# Side-chain swaps in a minibinder against a thioredoxin family protein

The target was a thioredoxin family protein from Bacteroidales.

Target sequence: MTDRMEQSEKNVVEDSLSELYDYNTNKKSYEYTFLEFGSVGCHSCRQMEDVMETIKQEYGSRVNVVFINISLKKNRDFVDYFGIATIPTQVLLDKNGKEFFRHSGFLSAEDLSKHFVER

Starting binder sequence: MSKEEVQAYVRKEAKRVLKFRGNPDTQEEKEDAAKGIRILLIEEHGTDIAMTDEELRQFTIKVFDELQAQ

Folding the sequences together gives this model.
């Protein structure tokens, strides 16, 4: 159902996403991108603030930590593209912008960081 | 909550918004952040507060303007 987005709309979102992960677009060598979908009035999302800060501190330039406020019109296409139904939701992208993990609700920095370790 | 307590809460929460959620540059962003801070305030302290909704909204936007002037 959430996959009913027009291909041209998906292409626009994908271009915007590339600014977050793609070296050729942003000149940053991120290994991962951590998208946190939430809102200012969301208490559980506020609890994720310490987690986001911990990830920024531990991973620095390796992980791009991005808060996406679902209440703002400018982010509606991201919400639709990823099919976000509840907040907070964490979506992890690899260096090519491909989703490889998501979780809804609170997720500790310890549990989240398990996904950033290559074999 | 006294007026002073409400104002202190708003200043603390506005600083958190700037740190973790990005600088609210547009009117829409400031209004959204103000609504969010009010929701959190009511959840934590209830509705017995010494500011009307409109006073709270205006004060919260003023705080963002003050913080952004630094």
């Amino acid at each position: 159902m959430t996959d009913r987005m027009e291909q041209s709309e998906k292409n626009v979102v994908e271009d915007s996403l590339s600014e977050l992960y793609d070296y050729n677009t942003n000149k940053k060598s991120y290994e991962y991108t951590f998208l946190e979908f939430g809102s200012v009035g969301c208490h559980s999302c506020r609890q994720m603030e310490d987690v986001m800060e911990t990830i920024k501190q531990e991973y620095g330039s390796r992980v791009n930590v991005v808060f996406i406020n679902i209440s703002l019109k400018k982010n509606r296409d991201f919400v639709d593209y990823f099919g976000i139904a509840t907040i907070p939701t964490q979506v992890l992208l690899d260096k090519n912008g491909k989703e490889f993990f998501r979780h809804s609700g609170f997720l500790s920095a310890e549990d989240l960081s398990k996904h950033f370790v290559e074999r | 909550m006294s007026k002073e307590e409400v104002q202190a809460y708003v200043r603390k929460e506005a600083k958190r918004v700037l740190k973790f959620r990005g600088n609210p540059d547009t009117q829409e962003e400031k209004e959204d952040a103000a609504k969010g801070i009010r929701i959190l305030l009511i959840e934590e302290h209830g509705t017995d507060i010494a500011m009307t909704d409109e006073e709270l909204r205006q004060f919260t936007i003023k705080v963002f303007d003050e913080l952004q002037a630094q």

All structures and binding effects described here were predicted by computation, and none was measured.

## Step 1: Phe20Lys/Glu29Tyr/Asp32Leu

In the binder's first helix, Phe20 lay against target Glu49 and Glu53. In its second, Glu29 formed a salt bridge with target Lys74, Asp32 hydrogen-bonded to target Asn69, and both touched target Leu72.

Predicted affinity fell sharply, so the starting design remained the incumbent, the best design so far. The variant could not be placed reliably on the target. Losing an aromatic contact and polar pairings together may have been responsible, but no single swap could be blamed.

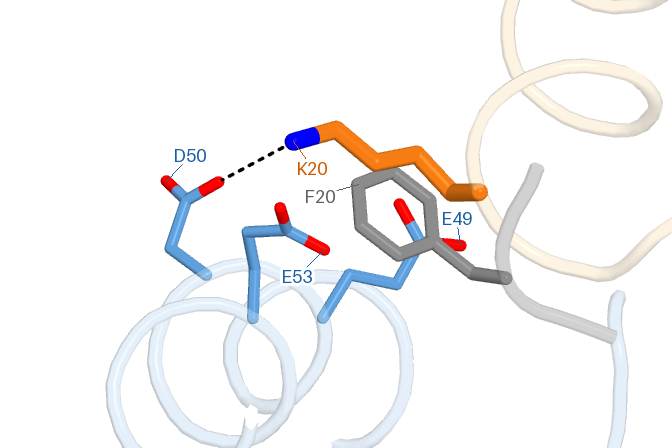
Phe20Lys beside target Glu49, Asp50 and Glu53, with the old side chain in gray, the new one in orange and target residues in blue. The close-ups each come from a single predicted structure, whose polar contacts are dashed; some don't hold up in repeat predictions, and the text doesn't count them.

## Step 2: Glu28Tyr/Gly36Trp/Leu40Asp

Along the binder's second helix, Glu28 grazed target Lys73, Gly36 brushed target Val40 and Gly41, and Leu40 rested on target Gly41 and His43.

The variant was expected to be a much weaker binder and was dropped. No dependable binding mode emerged. Tryptophan may have crowded the target loop, and aspartate may have been a poor substitute for nonpolar leucine.

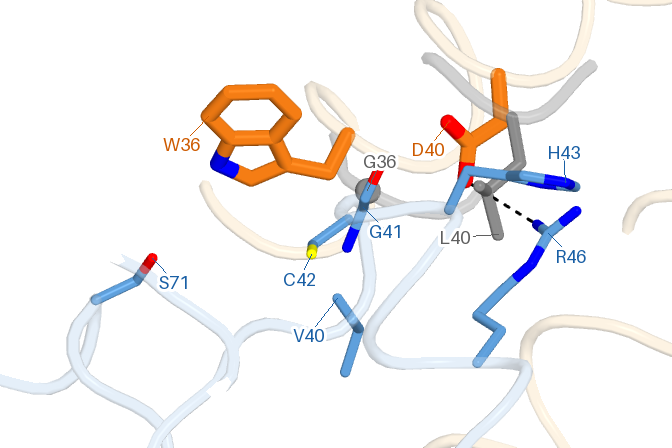
Leu40Asp and Gly36Trp near target Val40, Gly41, His43 and Arg46.

## Step 3: Arg16Tyr/Arg21Tyr/Glu44Ser

Binder Arg16 and Arg21, in the first helix, both formed salt bridges with target Glu49. Arg16 also sat near the like-charged target Arg46, while Arg21 hydrogen-bonded to the backbone of target Ser39 and touched target Phe67. Binder Glu44, in the second helix, paired with target Arg46.

Predicted affinity hardly moved, and the incumbent stayed. Tyr16 made only glancing contact and Ser44 nothing lasting, but Tyr21 nestled against target Val40, Glu49 and Phe67 and hydrogen-bonded to Glu49. A gain there may have offset the lost salt bridges.

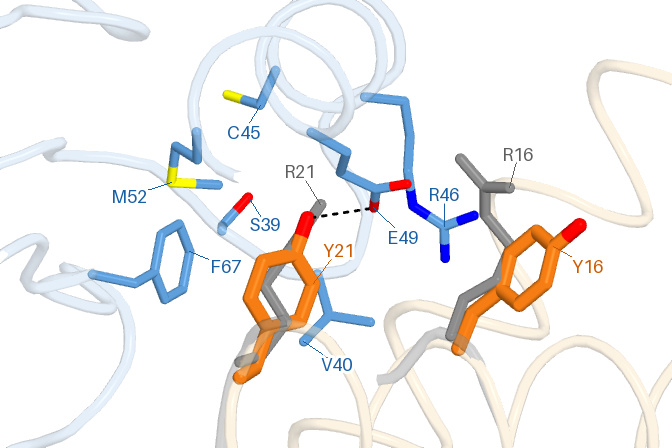
Arg21Tyr and Arg16Tyr with target Val40, Arg46, Glu49 and Phe67.

## Step 4: Glu28Phe/Gly36Leu/Glu44Trp

Hydrophobic side chains replaced binder Glu28, near target Lys73; binder Gly36, beside target Val40 and Gly41; and binder Glu44, the partner of target Arg46.

These swaps were predicted to impair binding severely and were discarded. The complex was too uncertain to yield contacts, although crowding at binder position 36 was again plausible.

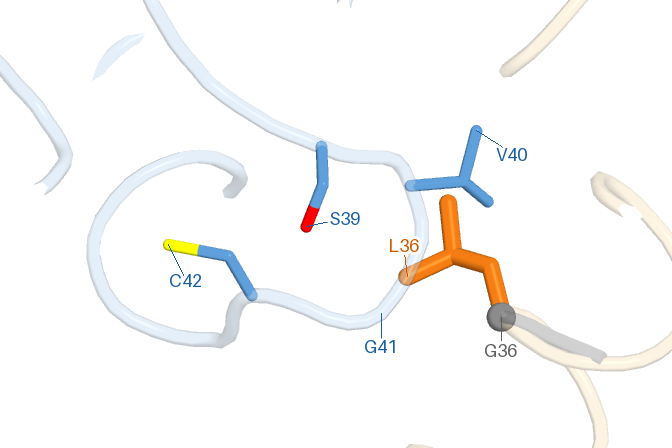
Gly36Leu, overlaid on the incumbent's pose, beside target Ser39, Val40, Gly41 and Cys42.

## Step 5: Glu28Tyr/Gly36Ile/Ile37His

These binder residues had made only light contact: Glu28 with target Lys73, Gly36 with target Val40 and Gly41, and Ile37 with target Val40.

Predicted affinity dropped steeply, leaving the incumbent in place. The variant had no trustworthy docked arrangement. Glycine's lack of a side chain can let a helix approach a loop closely, so light contact need not mean spare room. However, every Gly36 swap had come with a Glu28 swap, and their effects could not be separated.

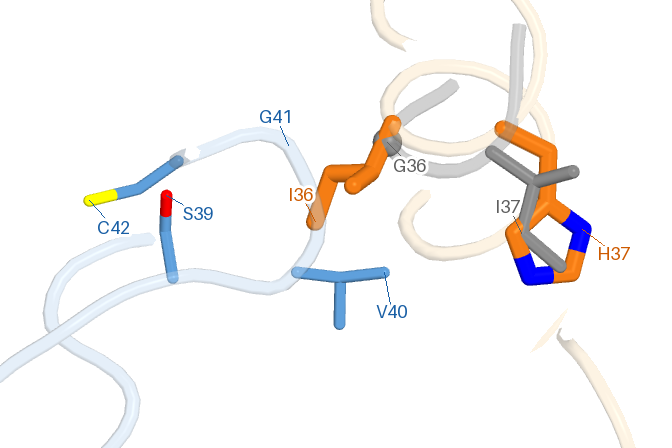
Gly36Ile and Ile37His, overlaid on the incumbent's pose, near target Ser39, Val40, Gly41 and Cys42.

## Step 6: Ile42Tyr

Binder Ile42, in the second helix, had no persistent contact with the target. The swap left predicted binding about the same and was not kept. Tyrosine found no lasting partner either, which probably explained the indifference.

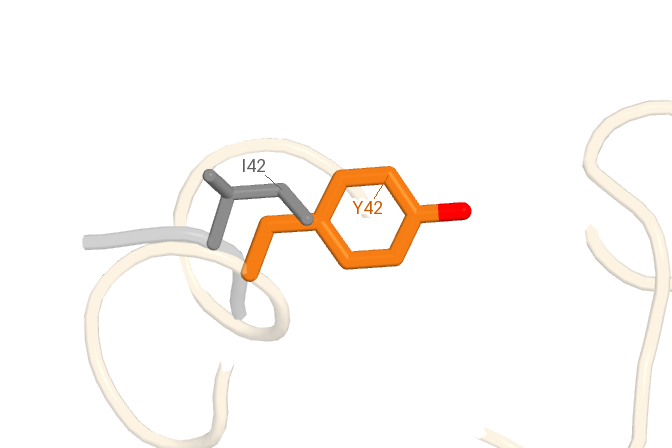
Ile42Tyr, with no target residue near enough to draw.

## Step 7: Arg21Phe

This swap removed binder Arg21, which had engaged the target's Ser39 backbone, Glu49 carboxylate and Phe67 ring.

Predicted affinity rose, and the variant became the incumbent. Phe21 settled against target Ser39, Val40 and Phe67, while binder Arg16 gained close contact with target Glu49. The partly nonpolar patch apparently suited an aromatic ring better than a flexible, charged chain. Salt bridges and hydrogen bonds must repay the cost of stripping away water, so giving them up can be worthwhile.

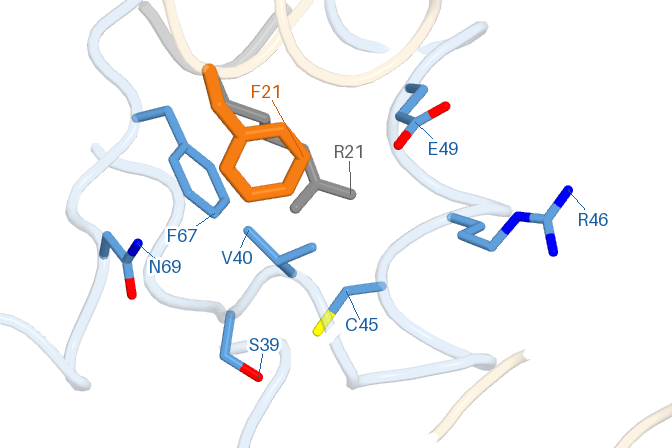
Arg21Phe among target Ser39, Val40, Glu49 and Phe67.

## Step 8: Leu40Asp

Binder Leu40, which covered target Gly41 and His43, was now changed alone.

The result was expected to be a far weaker binder and was rejected. Asp40 formed a salt bridge with target Arg46 but gave up the leucine's contacts. Nonpolar coverage of the loop seemed worth much more than an added charge pair.

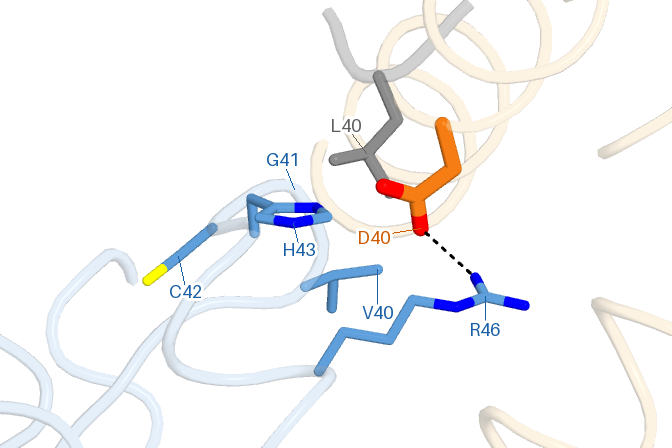
Leu40Asp beside target Gly41, His43 and Arg46.

## Step 9: Phe21Trp

A larger ring replaced binder Phe21, which sat against target Ser39, Val40 and Phe67.

Predicted affinity was essentially unchanged, so phenylalanine stayed. Trp21 kept those contacts, reached target Gly38 and Asn69, and hydrogen-bonded to target Glu49. The site appeared to have room, but the extra contacts brought no evident benefit.

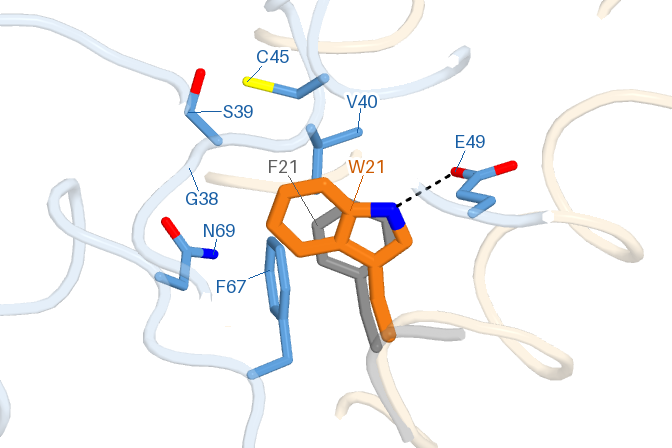
Phe21Trp with target Gly38, Ser39, Val40, Glu49, Phe67 and Asn69.

## Step 10: Leu40Glu

Binder Leu40, still resting on target Gly41 and His43, was exchanged for glutamate.

The swap was predicted to impair binding and was not retained. Glu40 touched target His43, hydrogen-bonded to its backbone and side chain, and paired with target Arg46. Keeping hold of His43 may explain why it cost less than aspartate, but both acids probably paid for shedding water where leucine had fitted comfortably.

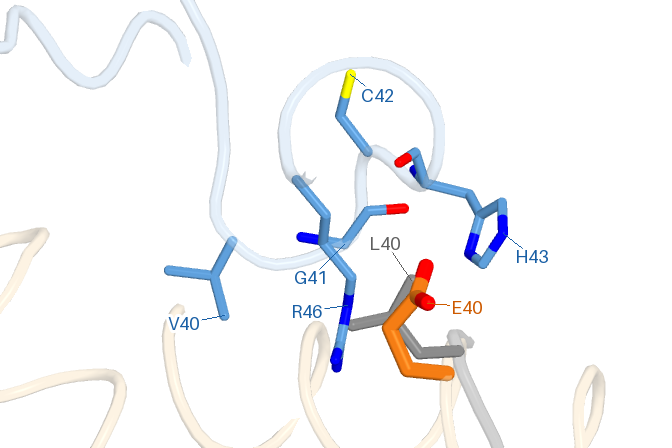
Leu40Glu near target Gly41, His43 and Arg46.

## Step 11: Glu29Arg

This swap reversed the charge of binder Glu29, which touched target Leu72 and paired with target Lys74.

Modelled affinity held steady, and the incumbent stood. Arg29 lost the salt bridge but still leaned on Leu72, suggesting that the charge pair contributed little, as is common for pairs exposed to water.

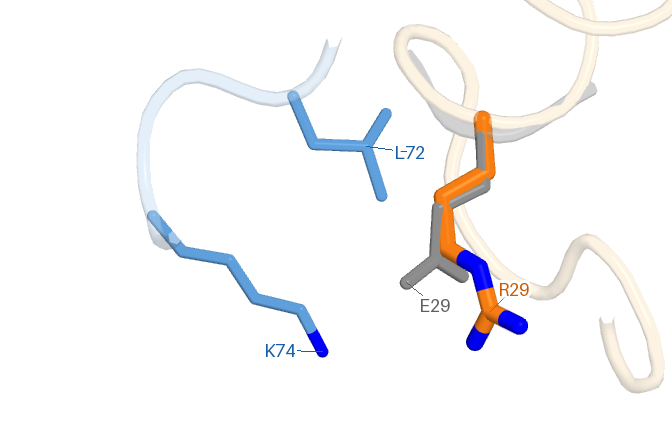
Glu29Arg beside target Leu72 and Lys74.

## Step 12: Phe20Lys/Glu28Tyr/Ala33Ile

In the incumbent, binder Phe20 touched target Glu49. Binder Glu28 now lay against target Leu72 and Lys73, hydrogen-bonding to the latter's backbone, and binder Ala33 skimmed target Val40.

Predicted affinity plunged, and the swaps were abandoned. The variant's position on the target was unresolved, leaving the cause open. Both Phe20Lys and Glu28Tyr had appeared in earlier unfavorable combinations, but neither had been tested alone.

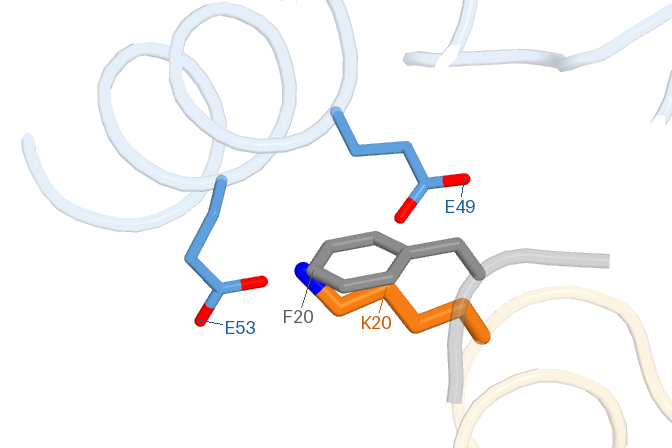
Phe20Lys near target Glu49 and Glu53.

## Step 13: Asp32Val

Binder Asp32 hydrogen-bonded to target Asn69 and touched target Leu72.

With valine there, the design was expected to be a weaker binder, so aspartate stayed. Val32 contacted target Ser71 and Leu72 but could not supply the hydrogen bond. Binder Val17 gained contact with target Val40, while binder Phe21 and Glu28 lost target Ser39 and Leu72, respectively. The bond to Asn69 may have helped seat both helices.

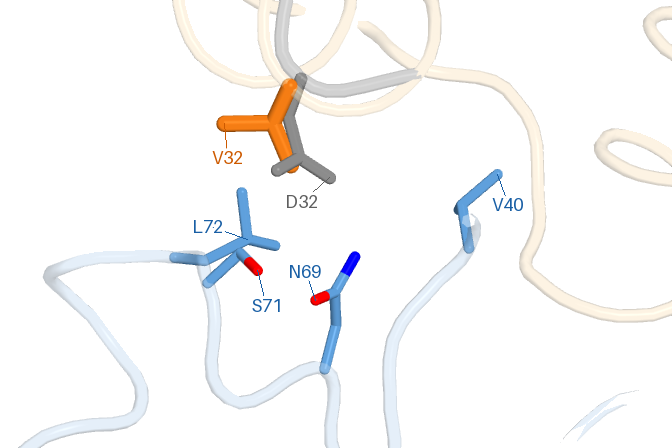
Asp32Val with target Val40, Asn69, Ser71 and Leu72.

## Step 14: Gln7Met/Phe20Tyr/Phe21Tyr

In the binder's first helix, Gln7 had no stable target partner, Phe20 touched target Glu49, and Phe21 met target Ser39, Val40 and Phe67.

The combination was predicted to improve binding, and all three swaps entered the incumbent. Met7 remained unengaged, and Tyr20 stayed against Glu49. Tyr21 contacted target Glu49 and Phe67 and hydrogen-bonded to Glu49, while binder Val17 gained target Val40. Tyrosine plausibly offered aromatic packing plus a hydroxyl for the nearby carboxylate, although no swap's contribution was isolated.

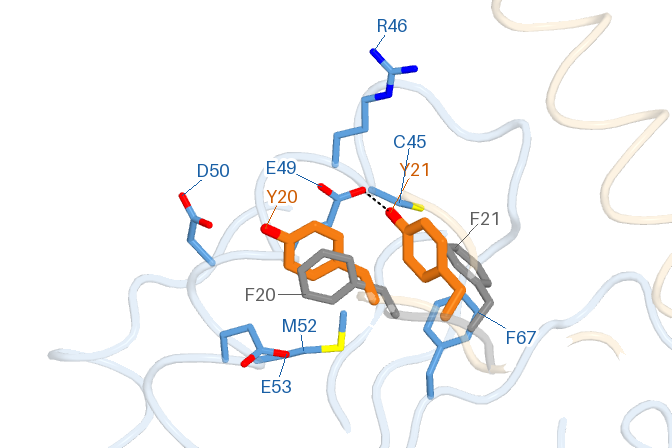
Phe21Tyr and Phe20Tyr near target Glu49, Met52, Glu53 and Phe67.

## Step 15: Arg57Lys

Binder Arg57, in the third helix, made no sustained target contact. Predicted affinity stayed level, and arginine was retained. Lysine likewise stayed out of the interface and preserved the charge, so there was probably little for the target to sense.

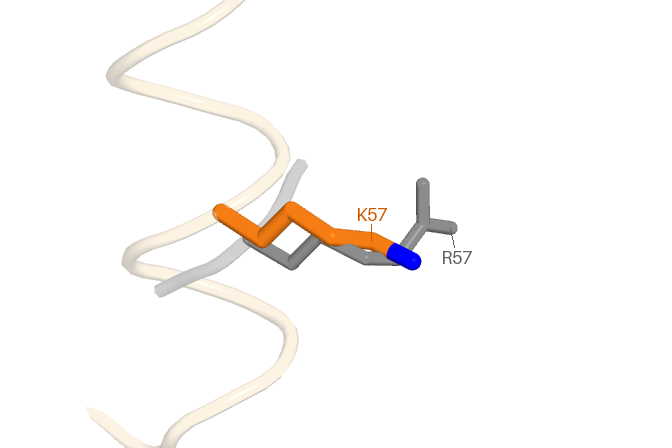
Arg57Lys, with no target residue within drawing distance.

## Step 16: Pro24Val

Binder Pro24 lay in the loop between the first two helices, without a regular target contact.

The variant was expected to be a stronger binder and became the incumbent. Val24 did not engage the target either, but binder Tyr21 gained contact with target Val40. Removing proline's backbone constraint may have let the first helix settle differently, though direct contacts at the swapped position explained nothing.

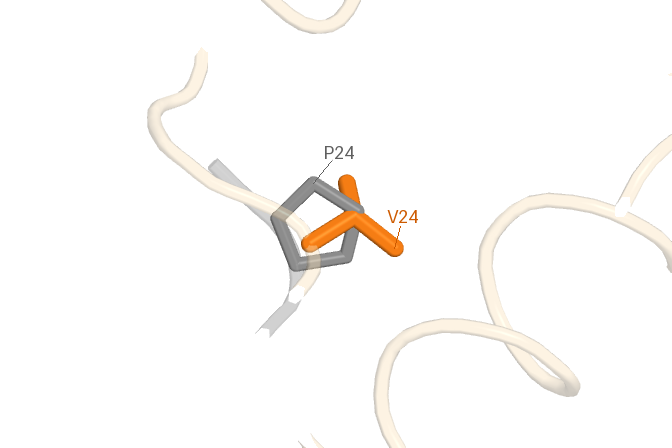
Pro24Val, with no target residue close enough to show.

## Step 17: Arg16Lys

Binder Arg16 lay against target Arg46, despite their like charges, and both touched and formed a salt bridge with target Glu49.

Predicted affinity fell, and arginine stayed. Lys16 remained near the charge of Arg46 but lost the packing and the salt bridge. Binder Glu44 also lost its pairing with Arg46, which now touched binder Leu40. Arginine's flat guanidinium group may have organized this charged cluster in a way lysine could not.

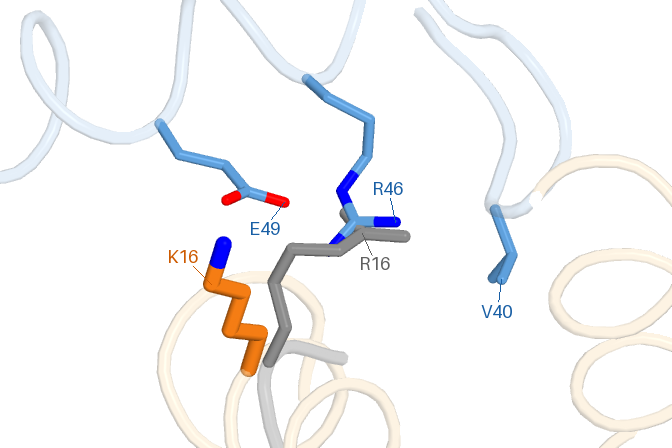
Arg16Lys beside target Val40, Arg46 and Glu49.

## Step 18: Tyr21Phe/Glu29Gln/Asp32Ser

Binder Tyr21 contacted target Val40, Glu49, Met52 and Phe67 and hydrogen-bonded to Glu49. Binder Glu29 and Asp32 both touched target Leu72 and paired with target Lys74 and Asn69, respectively.

Together the swaps were predicted to impair binding greatly, and none was kept. Phe21 met target Ser39, Val40, Phe67 and Asn69 but lost Glu49 and Met52. Gln29 kept only Leu72, and Ser32 scarcely reached target Ser71 and Leu72. Since position 29 had tolerated charge reversal, the changes at 21 and 32 were the likelier causes.

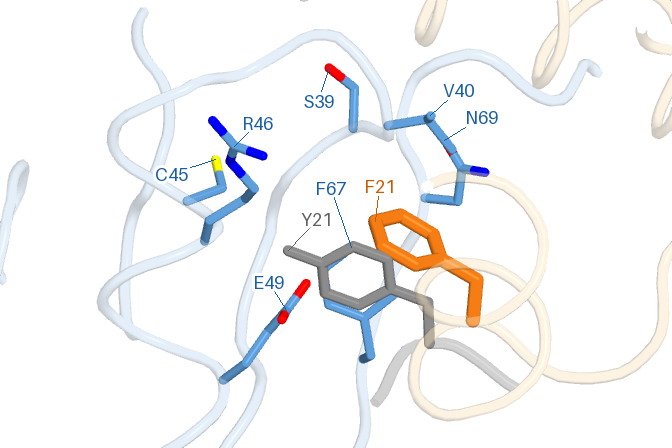
Tyr21Phe among target Ser39, Val40, Glu49, Phe67 and Asn69.

## The final design and what the target wanted

The best design came from step 16 and carried Gln7Met/Phe20Tyr/Arg21Tyr/Pro24Val relative to the start. It was expected to be a much stronger binder, and its interface was modelled with confidence.

Final binder sequence: MSKEEVMAYVRKEAKRVLKYYGNVDTQEEKEDAAKGIRILLIEEHGTDIAMTDEELRQFTIKVFDELQAQ

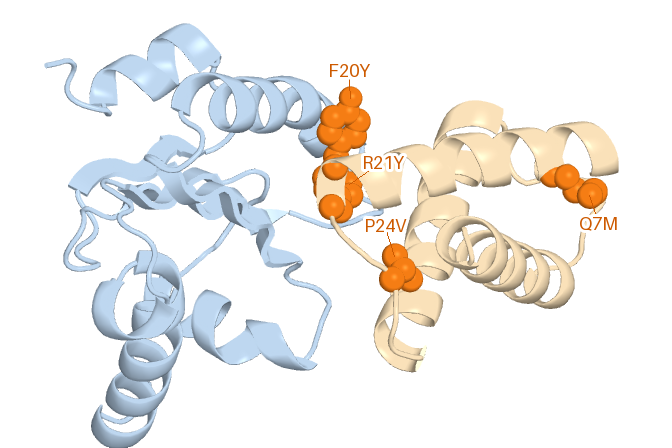
The whole final complex, with the target in pale blue, the binder in pale orange and side chains that differ from the start as orange spheres.

On the binder's first helix, the predictions favored an aromatic ring at position 21, against target Val40 and Phe67. Tyrosine, which also hydrogen-bonded to target Glu49, belonged to the best combination. Arginine was preferred to lysine at position 16, beside target Arg46 and Glu49. Binder Glu13, Val17 and Tyr20 added contacts with target Arg46, Val40 and Glu49, respectively, though none was tested alone. In the following loop, valine was preferred to proline at position 24.

On the second helix, the predictions favored nonpolar Leu40 over target Gly41 and His43, and hydrogen-bonding Asp32 beside target Asn69. They argued against acids at binder position 40 and valine at 32 and, less certainly, against bulk at 36, aromatics at 28 and lysine at 20, all tried only in combinations. Swaps at binder positions 29, 42 and 57 made little predicted difference when tested alone.